# Reading the interface between a minibinder and the Hvp 28 VSH-1 tail protein

Our starting design is a helical minibinder of 94 residues, modelled against the Hvp 28 VSH-1 tail protein from Brachyspira.

Target sequence: MKDMFDKKYSKLEKDGKTLTPKTDKELFEENIITKEEYNERINQKRETLYENKTDKQVIELSRNFFNKNKDNLLEEEKFVLDSINKEVEEIKTQYPKQN

Starting binder: SERERRRRLIRETERLLEEFERLVERLDRQQQDMNEEQEYRRRLRHIFIFLLRLLIHYLRNGGNLEDGIRLFRAYRRAVRRMIRQVRREIRENQ

The predicted pose of the binder on its target:
């Protein structure tokens, strides 16, 4: 973590008493971080968003695939598949489905 | 041959599963009192461990090879990303 006492990494809000970190865009536009550093930070944010969407899509594809082939599974495997289905439903409740 | 391609895919899936399980178990031992985001990520990793196991079962029991390849590629992409994340988190906890 960069030194939080260094004024170039923070900004004073309009209320005159709240100090907040500069955004990644502000840091880049002020030449405090390089283009490479900015792109890495953006990639990390994108990874988080893609993780939520892409992982859900792969899990859903797999659920549909293995539910279609359920008769070929052992009872233990059917139980774990049912557990995955339950966890996915809980995640859908917590994280609304994507368009 | 299709039989040889099937055996090769099974071995590749088993290698990926072994590497991922080992890293996830190491991280799980390091992490106590997880927050909501950490618990979600842990749950997601364990889902993919099980999906890899299901794929191995499917392939060993005569499942369609092309479907197996498609599933493997999707799982490998997600799992390799998770491996990088897990290795990073293990280093940060040391």
């Amino acid at each position: 973590m960069k030194d939080m006492f260094d004024k170039k990494y923070s900004k004073l809000e309009k209320d005159g008493k709240t100090l907040t970190p500069k955004t990644d865009k502000e840091l880049f536009e002020e030449n405090i971080i390089t283009k490479e550093e900015y792109n890495e930070r953006i990639n990390q944010k994108r990874e988080t968003l893609y993780e939520n969407k892409t992982d859900k899509q792969v899990i859903e594809l797999s659920r549909n695939f293995f539910n279609k082939n359920k008769d070929n599974l052992l009872e233990e495997e059917k139980f774990v598949l049912d557990s995955i289905n339950k966890e996915v439903e809980e995640i859908k409740t917590q994280y609304p489905k994507q368009n | 041959s299709e039989r040889e391609r099937r055996r090769r895919l099974i071995r590749e899936t088993e290698r990926l599963l072994e590497e991922f399980e080992r890293l996830v178990e190491r991280l799980d031992r390091q992490q106590q009192d997880m927050n909501e985001e950490q618990e979600y990520r842990r749950r997601l990793r364990h889902i993919f461990i099980f999906l890899l196991r299901l794929l191995i079962h499917y392939l060993r029991n005569g499942g369609n090879l092309e479907d197996g390849i498609r599933l493997f590629r999707a799982y490998r992409r997600a799992v390799r990303r998770m491996i990088r994340q897990v290795r990073r988190e293990i280093r940060e906890n040391q």

The binder meets the target with its second and third helices. Along helix 2, I47, F48, F50, L51 and L54 lie against a largely hydrophobic surface that includes the target's V58, I59, F66, V80, L81 and I84. Helix 3 brings D67, L71, A74 and Y75 to the target's stretch from V58 to F66. Toward one end, binder R43 forms a salt bridge with target E90, and binder R81 pairs with target E51 and D55.

All structures and binding effects here come from computation, not measurement. Each mutation is made on the best design so far and compared with it.

## 1. F50K

F50K is predicted to make the binder superior to the starting design. The phenylalanine rests on the target's V80 and I84, while the lysine keeps the I84 contact and adds a hydrogen bond to target S83. This spot may suit a side chain with a greasy stem and a polar tip. F50K is carried forward.

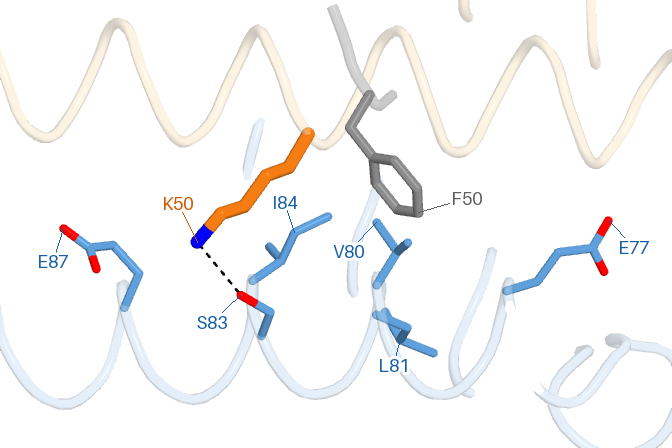
F50K beside target V80, S83, I84 and E87, with the old side chain in gray, the new one in orange and target residues in blue. Only one of the repeated predictions is pictured each time, with dashes for its possible hydrogen bonds; a bond that most other predictions lack is treated as absent in the text.

## 2. L54A

With L54A, the binder is expected to hold the target far less strongly. Leucine spans the target's F66, E77 and L81, whereas alanine reaches only F66, and binder L71 loses touch with that ring. The shorter side chain probably leaves a hollow, which a new salt bridge from binder K50 to target E87 does not make up for. L54 stays.

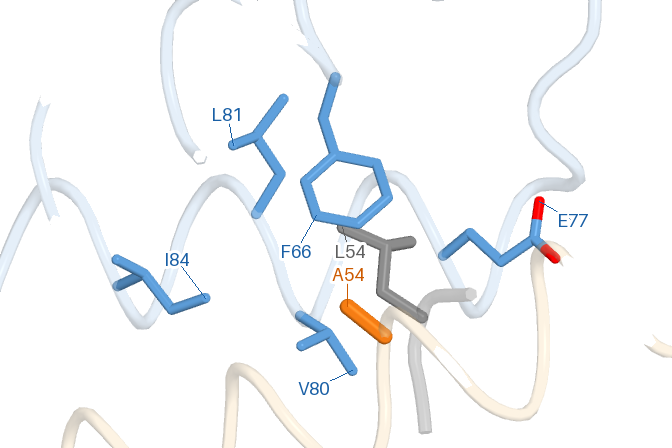
L54A among the target's F66, E77, V80, L81 and I84.

## 3. K50R

If the binder acquires K50R, the modelled complex is about as stable as before. Arginine still leans on target I84 but gives up the hydrogen bond to S83. That bond therefore looks dispensable, and the length and positive charge the two residues share may matter more. The design keeps K50.

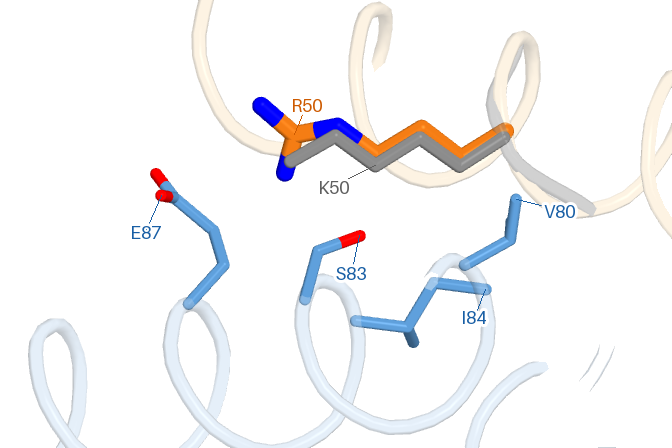
K50R with the target's V80, S83, I84 and E87.

## 4. K50V

The bottom line on K50V is much poorer predicted binding. Valine touches target V80 and I84, as the original phenylalanine did. Elsewhere, binder R43 loses its contacts with target E87 and I91, and binder N61 leaves target L74.

Both hydrophobic residues tried here trail lysine, which suggests that a long, positive side chain fits best near the target's acidic E87. K50 is retained.

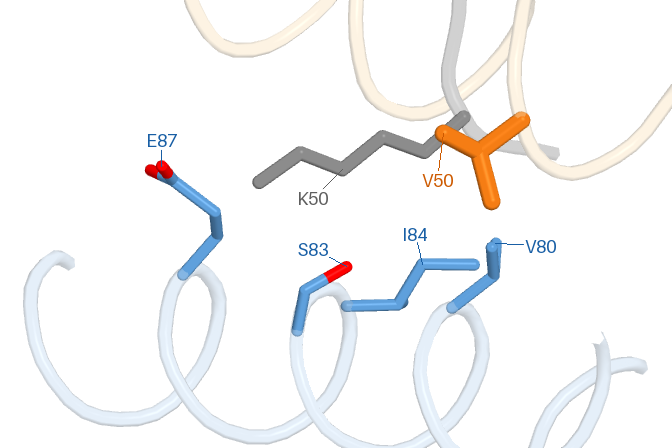
K50V facing target V80, S83, I84 and E87.

## 5. H57K

According to the model, H57K probably boosts affinity. Histidine sits against target E77, while lysine lies along target E76 and V80 and forms a salt bridge with E76. The neighbors gain too, with binder L54 reaching target V80 and I84, and binder L51 reaching target I59.

The benefit could come from the new contacts or simply from removing an awkward ring. H57K joins F50K in the best design so far.

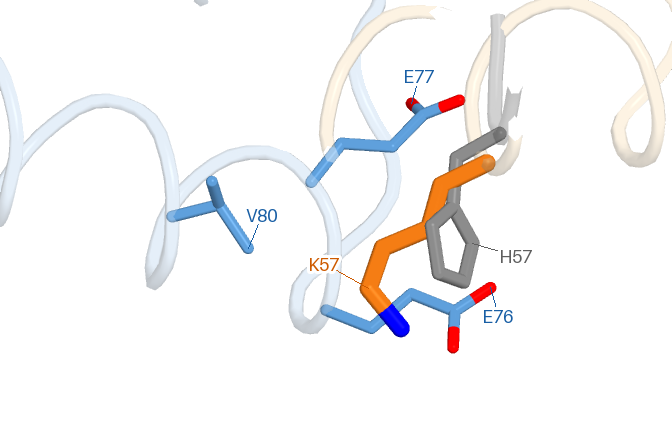
H57K near the target's E76, E77 and V80.

## 6. D28E

In predicted binding, D28E leaves the binder on par with the best design so far. Position 28 is on helix 1, and neither acid makes a lasting contact with the target, so a neutral result is unsurprising. The mutation is not kept.

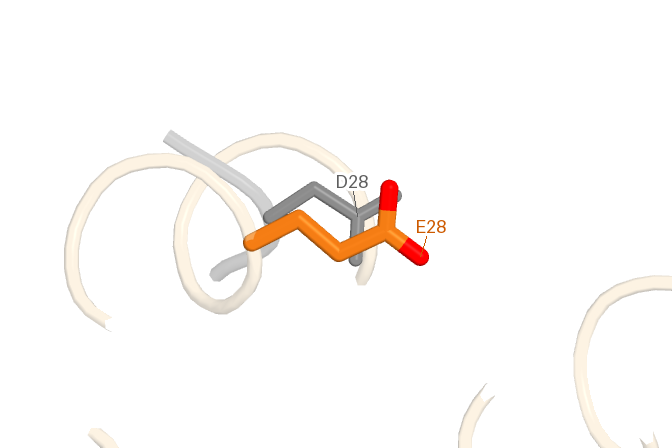
D28E, with no target residue close enough to be drawn.

## 7. A78Y

A binder carrying A78Y is computed to bind much less strongly. This helix 3 alanine only grazes target D55. Tyrosine reaches the target's T54 and V58, but binder A74 loses its own contact with V58. The large ring may act as a wedge where the helices need to sit close. A78 stays.

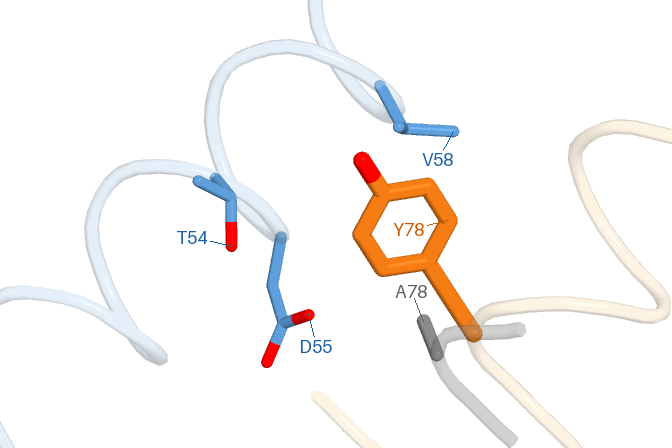
A78Y next to target T54, D55 and V58.

## 8. L54P

Once the binder takes on L54P, the predicted complex is far less stable. Leucine by now touches the target's F66, E77, V80, L81 and I84, and proline keeps only F66 and V80. Proline also lacks the backbone NH that a helix uses for hydrogen bonding, so it may distort helix 2. Together with the alanine result, this points to a site that needs filling, and L54 remains.

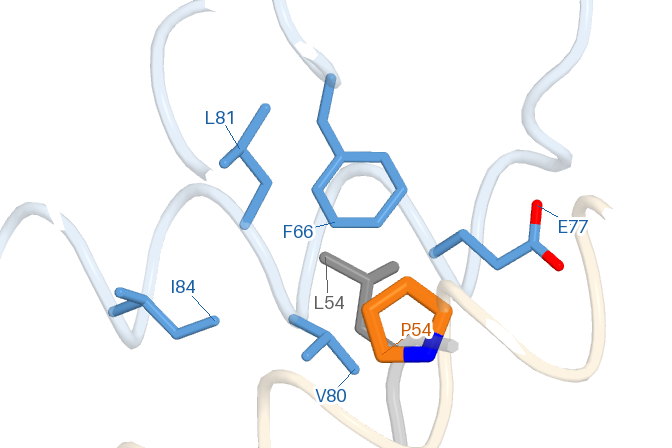
L54P surrounded by target F66, E77, V80, L81 and I84.

## 9. I47L

For I47L, the computed verdict is essentially unchanged binding. Isoleucine contacts target I59 and E87, and leucine keeps both while adding I84 and V88. The wider reach brings no clear benefit, perhaps because either residue supplies enough hydrophobic bulk. The design keeps I47.

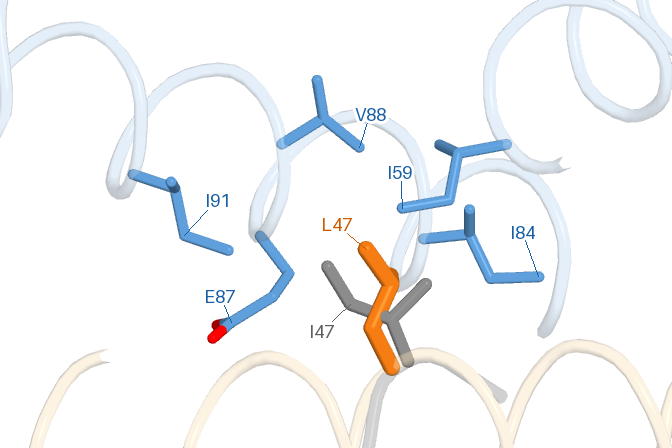
I47L with the target's I59, I84, E87, V88 and I91.

## 10. R43K

The model suggests that R43K does little to affinity. Arginine forms salt bridges with target E87 and E90. Lysine loses both, but still rests on target I91 and hydrogen bonds to Q94. Meanwhile binder K50 picks up a salt bridge with target E87, which may offset the loss. R43 stays.

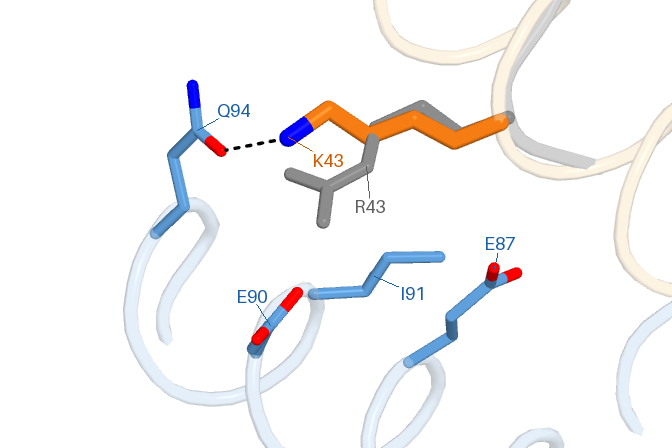
R43K beside target E87, E90, I91 and Q94.

## 11. K57G

K57G yields a binder predicted to be superior to the best design so far. Glycine gives up the salt bridge to target E76 and only brushes target N72 and E77. Other contacts shift: binder R43, K50 and Y58 gain packing against target E87, V80 and N69 respectively, while binder Y58 and N61 lose hydrogen bonds to target E77 and E76.

With glycine ahead of lysine and lysine ahead of histidine, the salt bridge is evidently not required. A flexible side chain, or none at all, may let the neighbors settle more comfortably, though the contacts do not establish this. G57 is carried forward with K50.

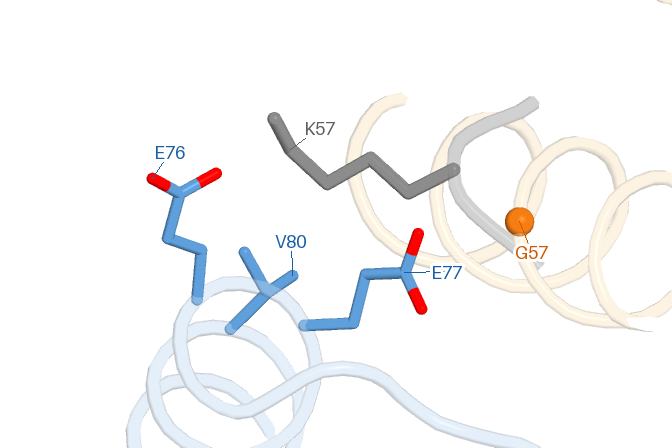
K57G near target E76, E77 and V80.

## 12. Y75E

With Y75E, the binder is expected to bind about as strongly as before. The helix 3 tyrosine lies on target V58 and S62 and hydrogen bonds to the serine. Glutamate keeps just the hydrogen bond, while binder L71 gains contact with target L61 and S62, possibly covering for the missing ring. Y75 is retained.

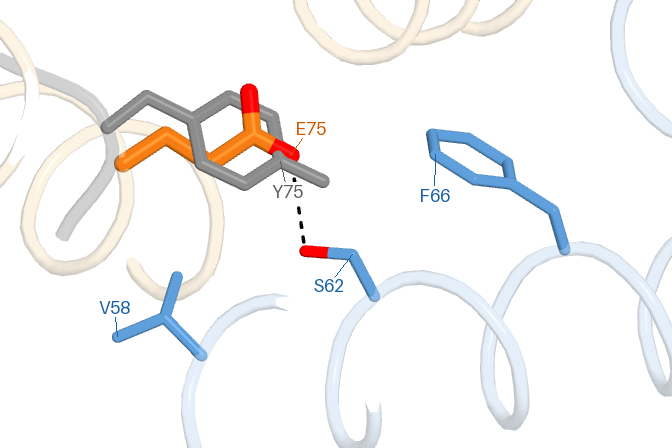
Y75E with the target's V58, S62 and F66.

## 13. M82E

Give the binder M82E, and the modelled complex is about equally stable. Methionine, on helix 3, hardly reaches target D55, and glutamate puts a negative charge near that acid. Like charges repel, but water may screen them at this fringe of the interface. The mutation is set aside.

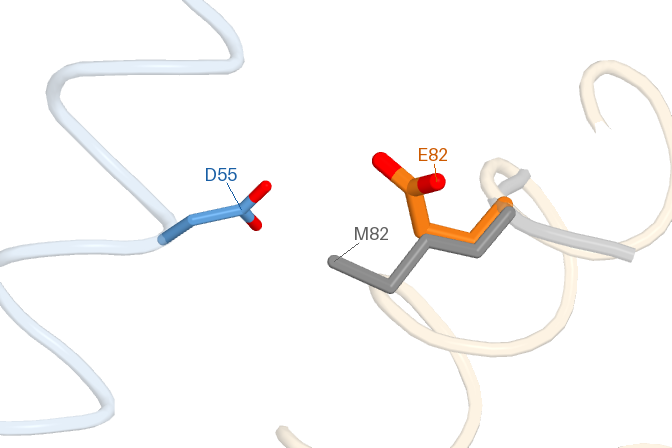
M82E next to target D55.

## 14. L44I

L44I comes out with predicted binding largely unaffected. In the best design so far, this helix 2 leucine only skims target I59, and isoleucine makes similarly faint contact with target D55, I59 and I91. Neither appears to bear much of the load, and L44 stays.

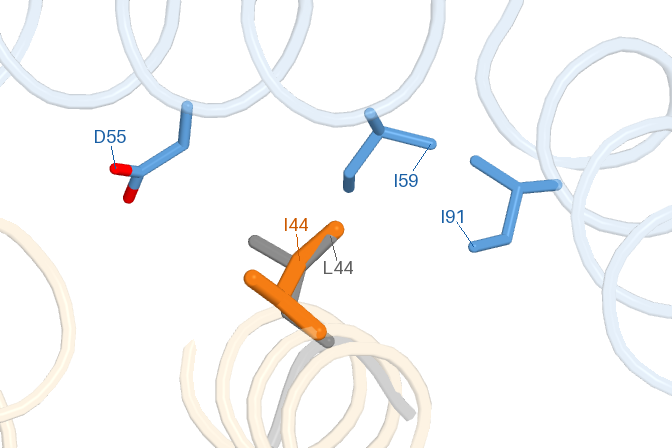
L44I facing the target's D55, I59 and I91.

## 15. Y75M

Per the model, Y75M probably leaves affinity about where it is. Methionine trades the tyrosine's contacts with target V58 and S62, hydrogen bond included, for contact with F66. Binder L71 again gains target L61 and S62. Since tyrosine, glutamate and methionine fare alike, neither the ring nor the hydrogen bond seems essential. The design keeps Y75.

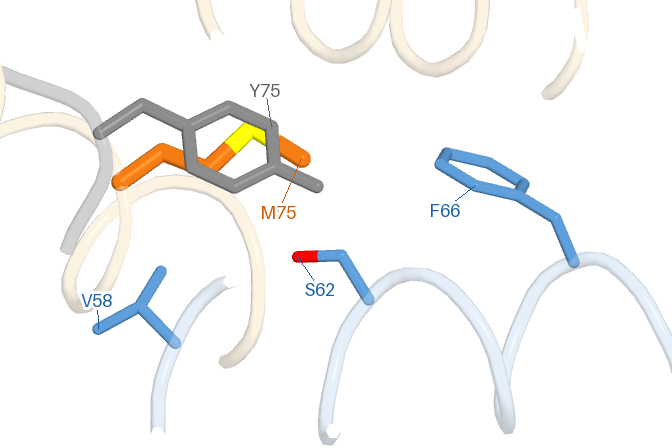
Y75M beside target V58, S62 and F66.

## 16. D67F

D67F is predicted to make the binder far inferior to the best design so far. Both side chains rest on target F65 from helix 3, so the ring finds no new partner. Nearby, binder Y58 loses target N69 and N72, and binder N61 loses its hydrogen bond to the N72 backbone. Pairing two aromatic rings can be favorable, but here the added bulk may dislodge the end of helix 2. D67 stays.

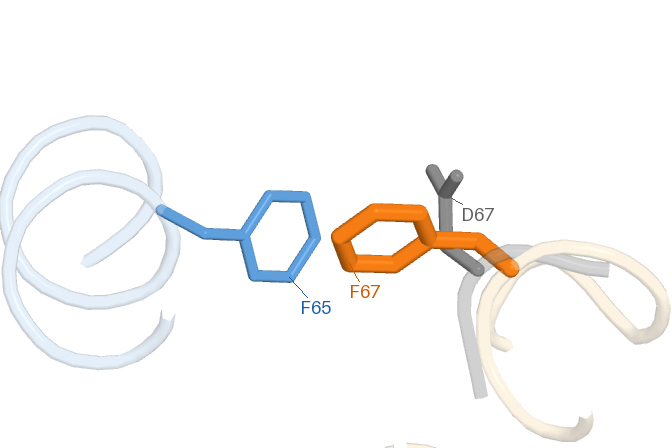
D67F against the target's F65.

## 17. I47T

If the binder carries I47T, it is expected to bind less strongly. Threonine keeps the contact with target I59 but not with E87. Losses also appear along helix 2, where binder Y40, R43 and L54 part from target Y95, E90 and I84 respectively. Given that leucine is tolerated, threonine is probably too small or too polar for this spot. I47 remains.

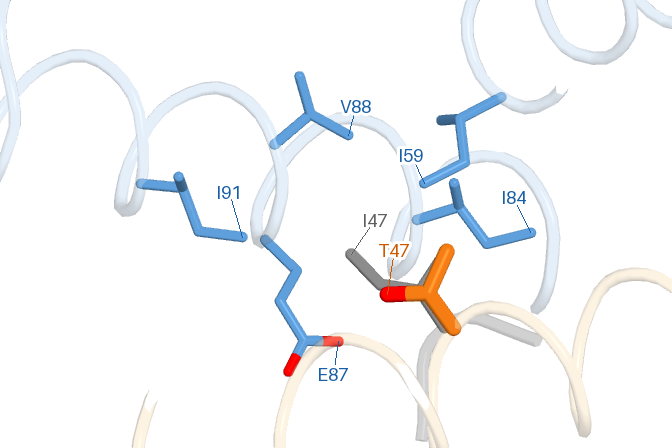
I47T among target I59, I84, E87, V88 and I91.

## 18. L55M

With L55M in place, the computed complex is about as stable as before. Both side chains make only glancing contact with target F66 from helix 2. Binder L71 gains a contact with the same ring, to no clear effect, and the mutation is not kept.

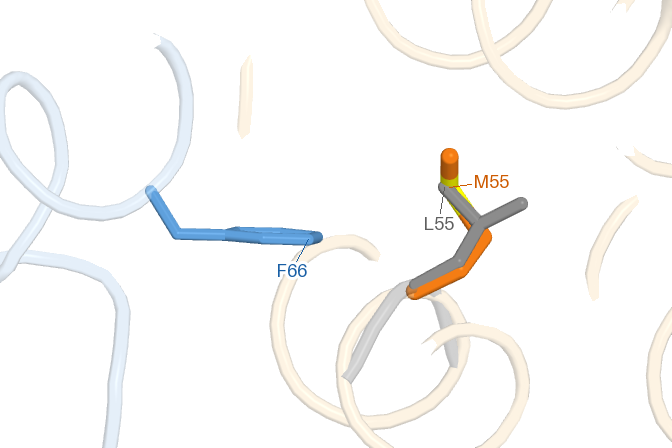
L55M near the target's F66.

## The best design overall

The best of the series is design 11, which differs from the start by F50K/H57G. It is predicted to bind far better than the starting design, and its interface is modelled with confidence.

Final binder: SERERRRRLIRETERLLEEFERLVERLDRQQQDMNEEQEYRRRLRHIFIKLLRLLIGYLRNGGNLEDGIRLFRAYRRAVRRMIRQVRREIRENQ

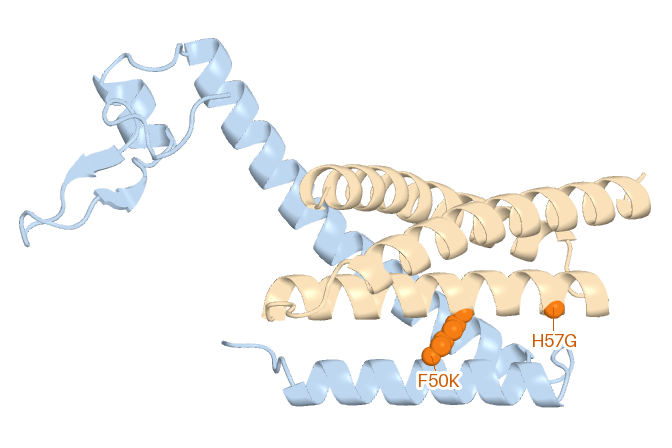
The whole final complex, with the target in pale blue, the binder in pale orange and the changes from the start, F50K/H57G, as orange spheres.

## What this target wants from a binder

The predictions favor a well-filled hydrophobic center on binder helix 2. Leucine at 54 covers the target's F66, V80, L81 and I84, and either isoleucine or leucine at 47 covers target I59. Binder Y40, F48, L51 and Y58 extend this surface, though none is varied here.

Beside that center, the favored residue at binder position 50 is long and positive, either lysine or arginine. At 57, glycine does best of those tried, despite making little contact itself. Position 43 accepts either arginine or lysine, 75 takes quite different side chains, and 28, 44, 55 and 82 are indifferent to the one substitution each receives.

The predictions argue against alanine or proline at binder position 54, threonine at 47 and purely hydrophobic residues at 50. They also disfavor large aromatics in place of D67 and A78 on helix 3, where the rings tried touch the target but cost neighboring residues their contacts.